# Nanobody variants against holo-[acyl-carrier-protein] synthase

Target, holo-[acyl-carrier-protein] synthase from the FCB group: MVPAVRCGVDMITVGRMALAADRSGQRFLRRIFTDAELACAGVPSLLAVRFAAKEAFFKALGTGLAGGVRWHDFSLPSCDDSSCEPLITGRSLELLNGRRVLASVSSTSEVAIAVVFLEGSGVNQ

Starting nanobody, numbered sequentially like the target: DVQLQESGGGLVQAGGSLRLSCAASGSDTNPLFWGWWRQAPGKEREFVARIVFGESIMLADSVKGRFTISIDSAENTLALQMNRLKPEDTAVYYCFAENGDEYWGQGTQVTVSS

Computed backbone of the complex, before any changes:
């Protein structure tokens, strides 16, 4: 069986994310970001890559926010810039249906980008 | 609170085009998250498109290549350009916005006939 591979990509300007965070306050940010992700809020590029990664994941999943999918379903909880191990929960985990998630992020002071791959592997480890 | 008003719905032949608009008023006339959902009779409301921070765009797979979402910043309106419409696009289209709370318009009917 050839595994099905899905890919999503998203890009956001770091300044736009910082401005949105400043305007919208903590309630809005908590709707999008988990507490672990918000621990990186003092570094705008790290917040921006997490947003881009969520968008990339939902694009790859193909459902957007339909069917009970929530922003918190995808999380990059470590502020360590060498780690890109997402935590998948909720309805998104069900829709993932055992597929592997691979994520990569990069940023400058101005732009953040994220790429997410979903790989269908069947039942193997 | 935020009030959302849709316009532009109507009856169109298959293959035709419509442009929906949504105006935001009240406490937030320039929502950071807004988009479109639709609901066909007897079905659940389904995602169509959204734009976040004025630059991050997501479209449902079923409408990619046919629908375009945009913001007219001069008029603070969200637009959905719908091209090559199909009978399965028939639904009530709802504007939604998000800034801590979710806000929904009353909906506008789009009917695509063959």
């Amino acid at each position: 069986m050839v595994p099905a591979v899905r890919c999503g990509v998203d890009m956001i300007t770091v300044g736009r994310m910082a401005l949105a965070a400043d305007r919208s306050g903590q309630r809005f940010l908590r709707r999008i970001f988990t507490d672990a992700e918000l621990a990186c809020a003092g570094v705008p590029s790290l917040l921006a890559v997490r947003f881009a990664a969520k968008e990339a994941f939902f694009k790859a999943l193909g459902t957007g926010l339909a069917g009970g999918v929530r922003w918190h379903d995808f999380s990059l909880p470590s502020c360590d810039d060498s780690s890109c191990e997402p935590l998948i929960t909720g309805r998104s985990l069900e829709l993932l249906n055992g597929r592997r998630v691979l994520a990569s992020v990069s940023s400058t002071s101005e732009v953040a980008i994220a790429v997410v791959f979903l790989e269908g592997s069947g039942v193997n480890q | 609170d935020v009030q959302l008003q849709e316009s532009g719905g109507g009856l169109v032949q298959a293959g035709g085009s419509l442009r929906l608009s949504c105006a935001a008023s009240g406490s937030d006339t320039n929502p950071l998250f807004w988009g479109w959902w639709r609901q066909a009779p007897g079905k659940e409301r389904e995602f169509v498109a959204r734009i976040v921070f004025g630059e991050s765009i997501m479209l449902a797979d079923s409408v990619k290549g046919r629908f375009t979402i945009s913001i007219d910043s001069a008029e603070n309106t969200l637009a959905l350009q719908m091209n090559r419409l199909k009978p399965e696009d028939t639904a009530v289209y709802y504007c939604f916005a998000e800034n801590g709370d979710e806000y929904w318009g009353q909906g506008t009917q789009v009917t695509v006939s063959s």

Every structure and outcome described here is a computational prediction, not a measurement.

## Contacts from the CDR loops

The first variant, E55G+D101N+E102D, weakens the modelled interaction and is set aside. In CDR2, binder E55 packs against target I12, T13 and R16, hydrogen-bonds to T13 and forms a salt bridge with R16. Glycine loses all of this. In CDR3, N101 gains a hydrogen bond to target R27 and D102 a salt bridge with target R31, but these apparently cannot offset the losses, which extend to the framework.

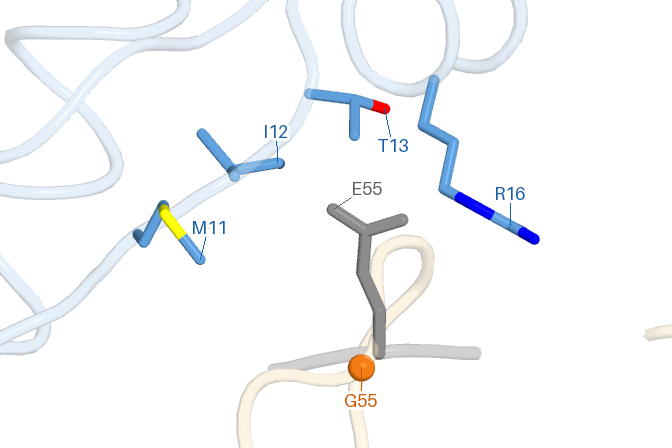
E55G beside target I12, T13 and R16, with the old side chain gray, the new one orange and target residues blue. These views use one predicted model apiece and draw its polar contacts as dashes; the description keeps to bonds found in a majority of the models.

With F33A+M58F+G100A, the modelled interaction gets stronger, making this the best design so far. Alanine at CDR1 position 33 gives up contacts with target F28, I32 and W71, but binder L32 now reaches I32 and binder E98 reaches W71. Removing the ring may make room for these neighbours. Binder F58 retains contact with target F58 and K59, while A100 rests against target R27 and F28. No single replacement can be credited.

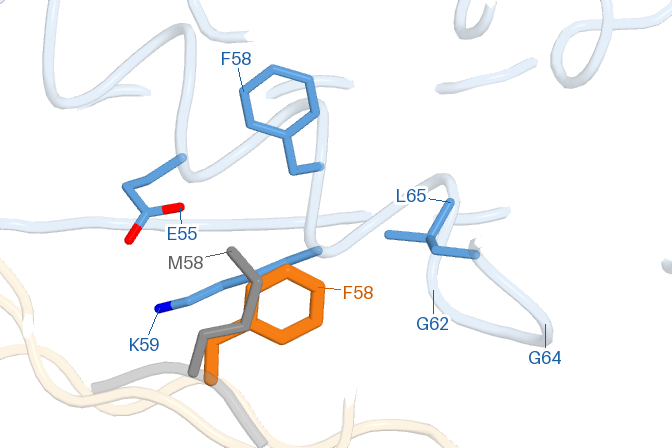
M58F near target E55, F58, K59 and G64.

L32F+F53H gives a weaker modelled interaction and is dropped. In CDR2, binder F53 occupies a largely hydrophobic pocket lined by target I12, R16, M17, A20 and F51. The more polar histidine touches only R16. Binder F32 takes over much of the pocket, but a ring supplied from CDR1 seems a poor substitute.

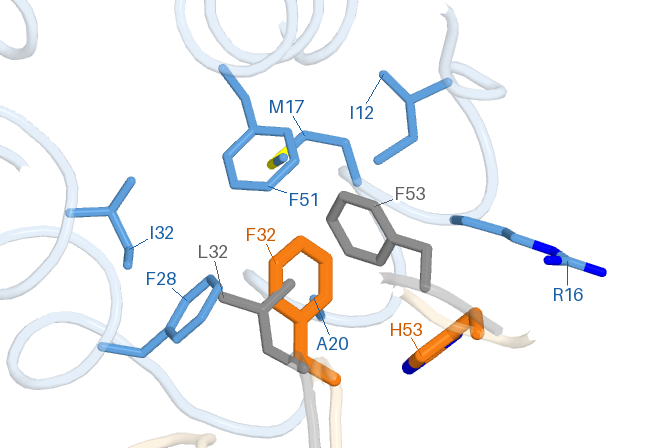
L32F and F53H among target I12, R16, M17, F28 and F51.

The modelled interaction is about the same with L32I+E55G+A100G, so the best design so far stands. The pose shifts, and binder I32 lies against target F28, R31, I32 and W71. The glycines shed contacts with target T13, R16, R27 and F28, while binder D28 gains a salt bridge with target R31. Losing binder E55 is evidently tolerable in some settings.

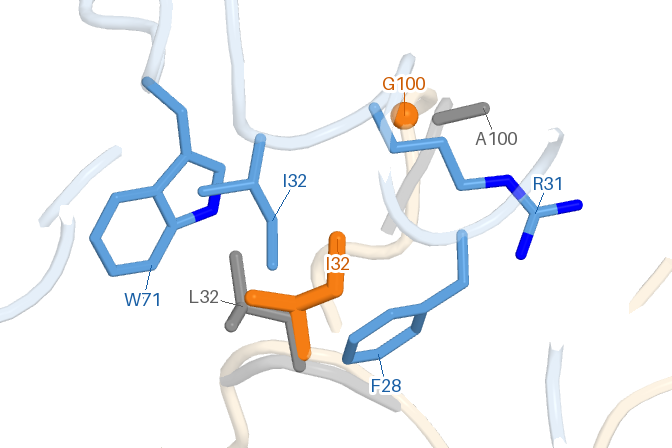
L32I and A100G near target F28, R31, I32 and W71, with the old binder laid onto the new pose.

## CDR2 and the surface around target D10 and F51

S56K+N99L makes the modelled interaction much weaker and is discarded. No reliable pose emerges, so any explanation is tentative. Binder S56 donates a hydrogen bond to target D10, whereas N99 in CDR3 only grazes the target. Lysine could complement D10 in charge, but it may be too long here and would sit near target K59.

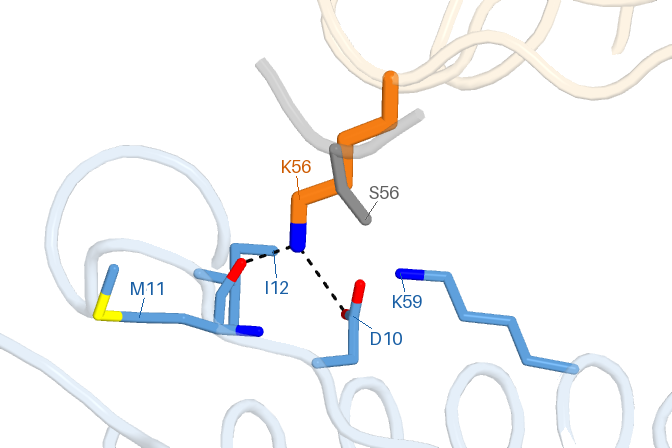
S56K near target D10, M11, I12 and K59.

A much weaker modelled interaction also follows L32F+F53R+F58D, which is not kept. The binder's placement is too uncertain to assign contacts. Arginine brings charge to the hydrophobic pocket beside target R16, and aspartate replaces a ring that lay against target F58 and K59. Either could be costly, as could the extra bulk at binder position 32.

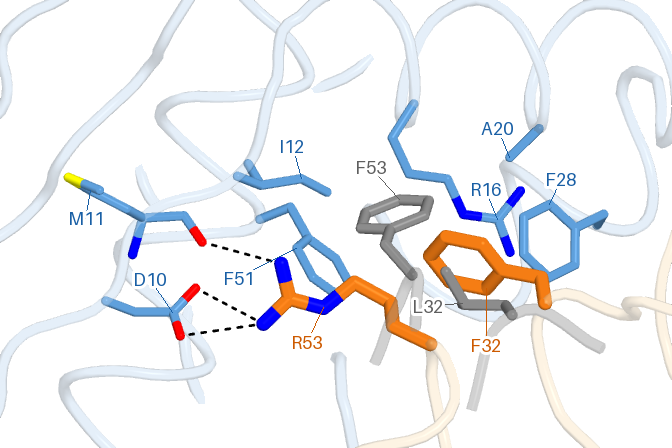
F53R and L32F near target I12, R16, A20, F28 and F51.

F53Y+E55K weakens the modelled interaction greatly, again without a dependable pose, and is dropped. Tyrosine adds a hydroxyl to the ring that occupies the pocket. Lysine reverses the charge that paired with target R16, plausibly turning attraction into repulsion.

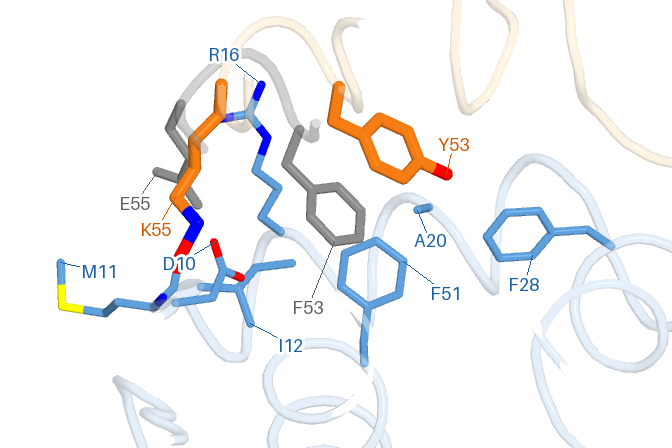
F53Y and E55K near target I12, R16, F28 and F51.

## The face around target F28, R31 and W71

L32I+V52T+E102D strengthens the modelled interaction and becomes the best design so far. Binder I32 trades leucine's contact with target F51 for R31 and W71, still touching target F28 and I32. Binder T52 stays against target F51, and D102 preserves the salt bridge with target R31. Elsewhere, binder F53 reaches target F28 and S56 hydrogen-bonds to target K59, although the bonds to target T13 disappear. These conservative replacements may work together to improve the fit.

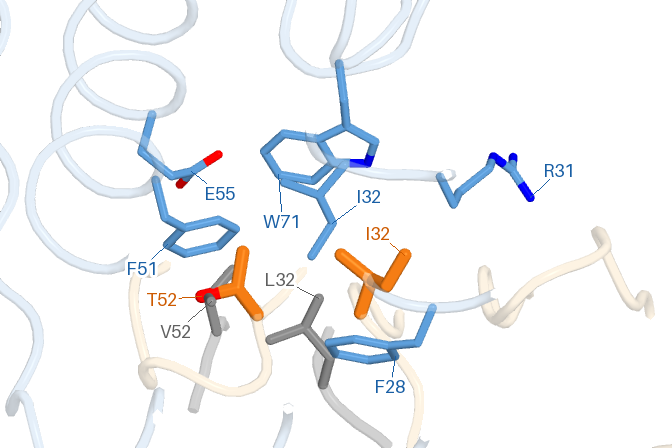
L32I and V52T near target F28, R31, I32, F51 and W71.

The modelled interaction gets stronger with P31F+F58M, and both replacements are carried forward. Binder F31 in CDR1 only brushes target F28, as proline did. Restored methionine at binder position 58 holds target F58 and K59 but no longer G62 and G64, while binder S56 gains packing against target E55. These contacts do not clearly explain the gain.

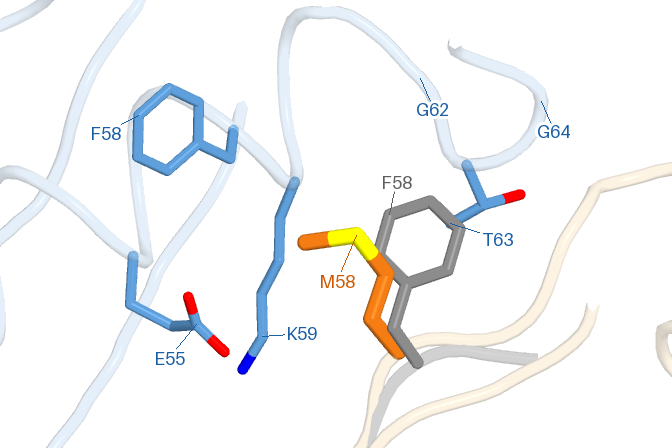
F58M beside target F58, K59, G62 and G64.

E98D+A100G leaves the modelled interaction weaker and is set aside. Binder E98 bridges to target R31 and hydrogen-bonds to target W71, but the shorter aspartate keeps only the latter. Glycine loses alanine's packing on target R27 and its backbone bond to R31. Binder D102 also lets go of R31, so CDR3's hold probably suffers even though binder D28 picks up that arginine.

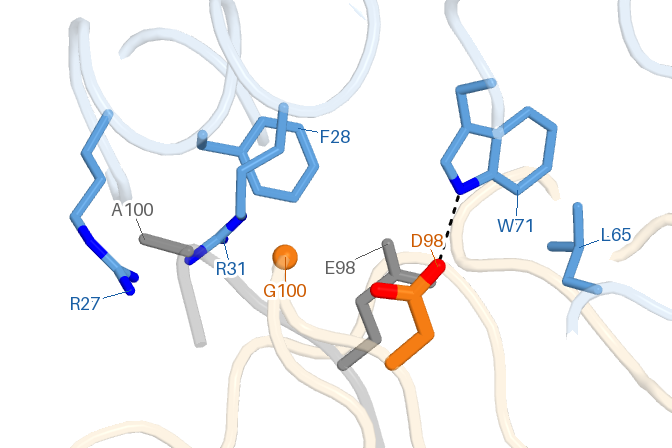
E98D and A100G near target R27, F28, R31 and W71.

## CDR2 and the polar patch around target E55

With T52S+F53W+S56A, the modelled interaction is far weaker, and the variant is dropped. Binder S52 still touches target F51 and adds a hydrogen bond to target E55, while W53 reaches the same pocket residues as phenylalanine. The clearest loss is at binder position 56, where alanine lacks the hydroxyl to bond with target D10, E55 and K59. Crowding by tryptophan may also contribute.

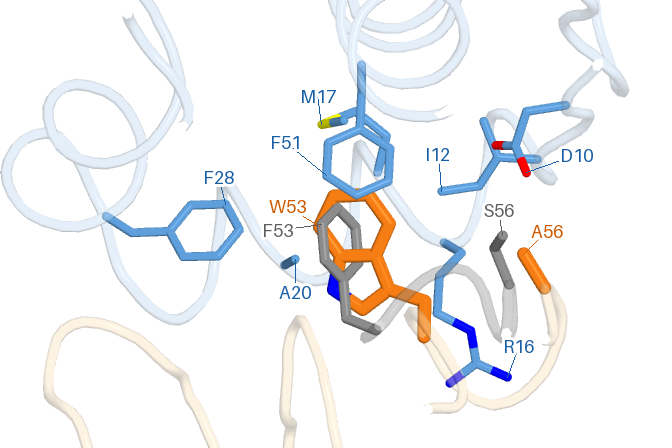
F53W and S56A near target D10, I12, R16, F28 and F51.

R50K+G54Y sharply weakens the modelled interaction and is not adopted. Binder K50 preserves arginine's salt bridge with target E55. Tyrosine packs on target R16 where glycine made only glancing contact, but binder S56 loses its hold on target E55. A bulky residue at position 54 may disturb the CDR2 turn, though lysine cannot be cleared of blame.

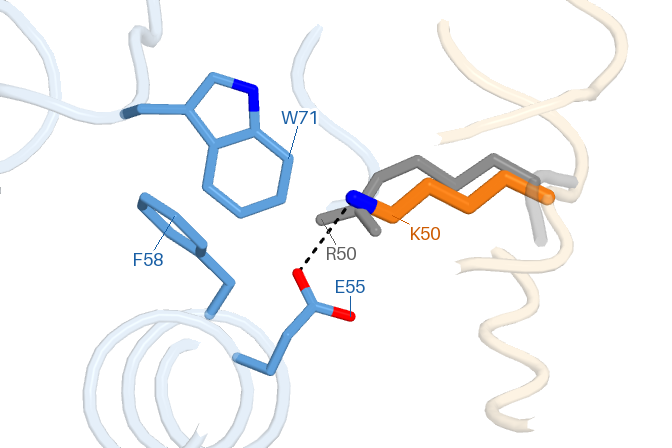
R50K near target E55, F58 and W71.

For I32L+R50T+S56F, the modelled interaction is much weaker, so the best design so far is unchanged. Binder T50 cannot replace the salt bridge with target E55. Binder F56 lies against target K59 and G64 without serine's hydrogen bonds, probably leaving this charged patch poorly satisfied. The pose shifts, and binder L32 exchanges target F28 and R31 for F51.

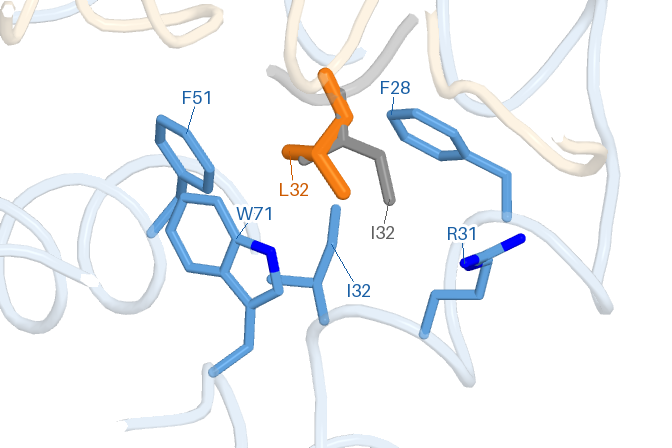
I32L among target F28, R31, I32, F51 and W71.

A33P+R50H+L59F yields a weaker modelled interaction and is left behind. Binder H50 touches target W71 and hydrogen-bonds to target E55, but being mostly uncharged it likely pairs less well than arginine. Binder P33 gains packing on target F28 and W71, while binder F53 loses F28. Neither residue at binder position 59 makes steady contact.

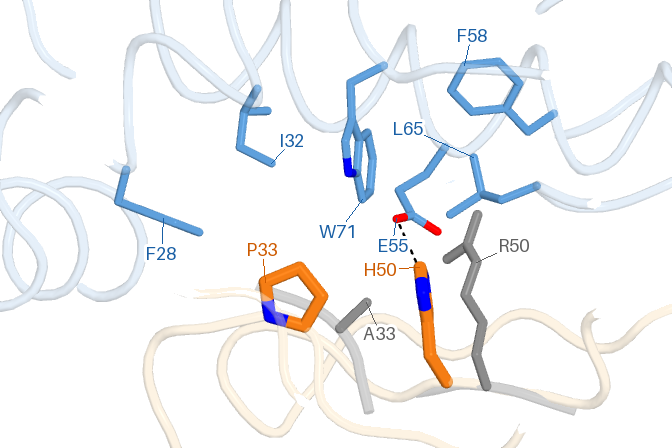
R50H and A33P near target F28, I32, E55 and W71.

## The CDR2 tip and the pocket beside target R16

The modelled interaction becomes much weaker with I32V+G54L+D102G, which is discarded. Binder V32 keeps isoleucine's partners, but G102 forfeits the salt bridge with target R31. Binder L54 presses against target R16, M17 and F51, while F53 loses target I12 and M17. The leucine appears to compete with its neighbour for the pocket.

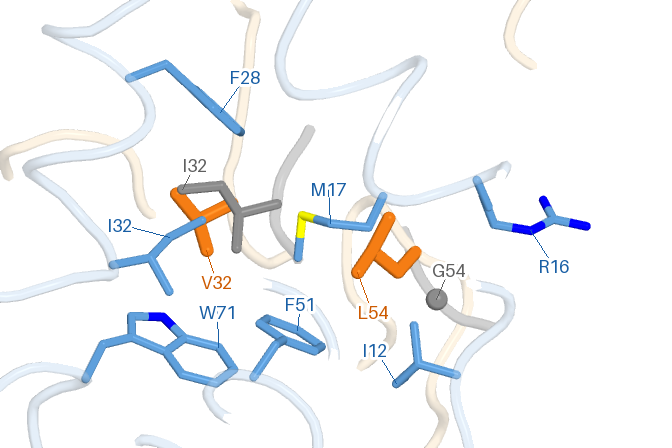
I32V and G54L near target R16, M17, F28, F51 and W71.

G54S+L59A leaves the modelled interaction essentially unchanged and is not carried forward. Binder S54 settles against target I12, and position 59 remains without a steady partner. Position 54 therefore seems able to accept a small side chain.

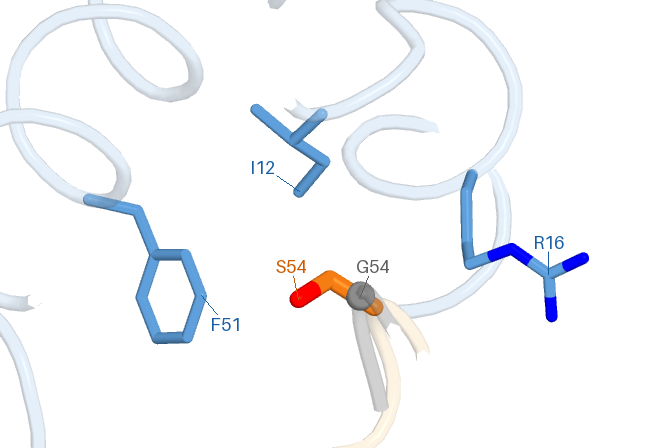
G54S beside target I12, R16 and F51.

R50H+G54K+L59D produces a far weaker modelled interaction and is dropped. Binder K54 gains a salt bridge with target D10, a hydrogen bond to the target M11 backbone and packing on target I12, F51 and E55. However, binder H50 touches only target L65, and binder E55 loses its salt bridge with target R16. Binder D59 makes no steady contact. The lysine's gains seem insufficient to repay the disruption around it.

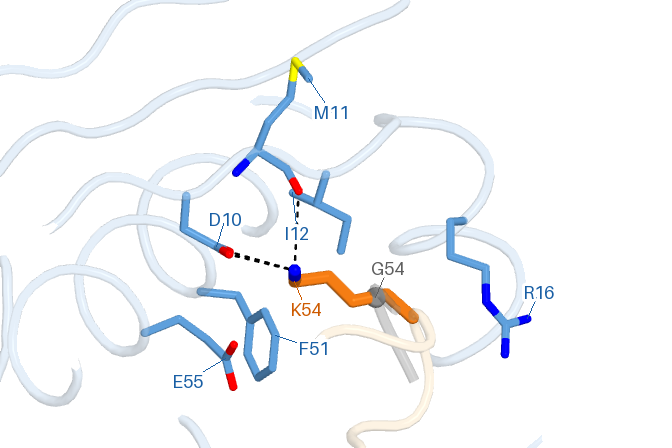
G54K among target D10, M11, I12, F51 and E55.

With F53Y+L59V+D101R, the modelled interaction weakens greatly, and the replacements are not kept. Binder Y53 hydrogen-bonds to the backbone of target R16 and A20 but loses packing on target I12, M17 and F51, suggesting that the hydroxyl repositions the ring. Binder R101 gives up aspartate's salt bridge with target R27 and brings positive charge to an arginine-rich surface. Binder V59 has no steady partner.

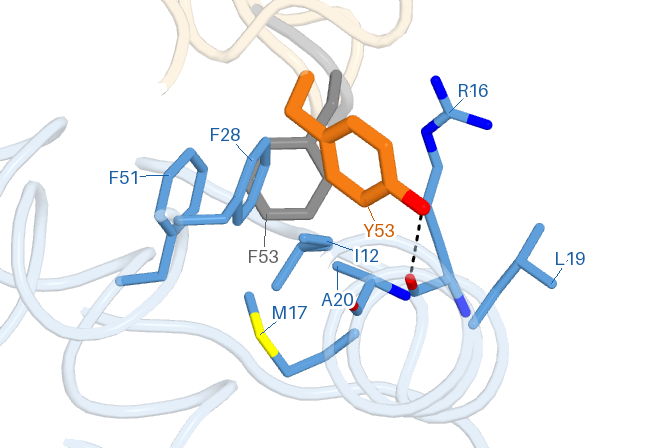
F53Y near target I12, R16, M17, A20 and F51.

F31Y+F53V weakens the modelled interaction and is set aside. Binder Y31 merely brushes target F28, as phenylalanine did. Binder V53 makes a backbone hydrogen bond to target R16 but packs only against target F51. Valine is hydrophobic, yet probably too small to fill the pocket.

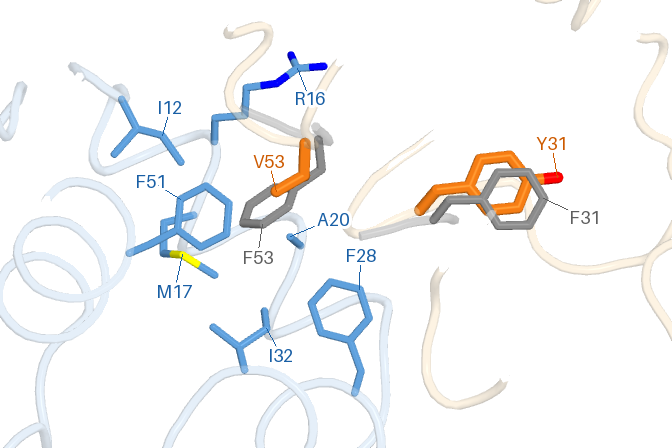
F53V and F31Y near target I12, M17, A20, F28 and F51.

## The interface as a whole

The best design overall carries P31F+L32I+F33A+V52T+G100A+E102D, with binder position 58 back at methionine. Its modelled interaction is far stronger than the starting nanobody's, and its interface is predicted with confidence.

Final nanobody: DVQLQESGGGLVQAGGSLRLSCAASGSDTNFIAWGWWRQAPGKEREFVARITFGESIMLADSVKGRFTISIDSAENTLALQMNRLKPEDTAVYYCFAENADDYWGQGTQVTVSS

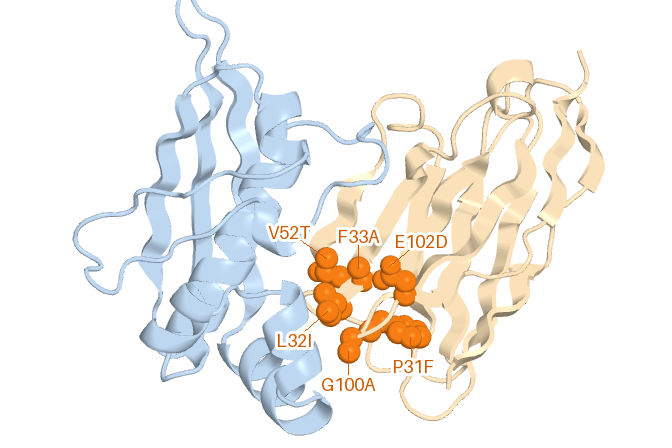
The whole final complex, with the target pale blue, the binder pale orange and side chains that differ from the start as orange spheres.

The predictions favor phenylalanine at binder position 53, filling the pocket of target I12, R16, M17, A20, F28 and F51. Next to it, they favor isoleucine at binder position 32 against target F28, I32 and W71, with a small residue at 33. Binder T52 covers target F51, and binder M58 covers target F58 and K59.

Around this hydrophobic core, the favored side chains complement the target's charges. Binder R50 pairs with target E55, and the small hydroxyl of binder S56 serves target D10, E55 and K59. Binder E55 pairs with target R16, though it appears less essential. An acidic CDR3, with E98, D101 and D102 around A100, suits target R27 and R31.

The predictions argue against replacing binder F53, R50 or S56, placing anything bulky at binder position 54, or putting positive charge opposite the target's arginines. Because replacements always came in combination, these preferences are inferences, best supported where several variants agree.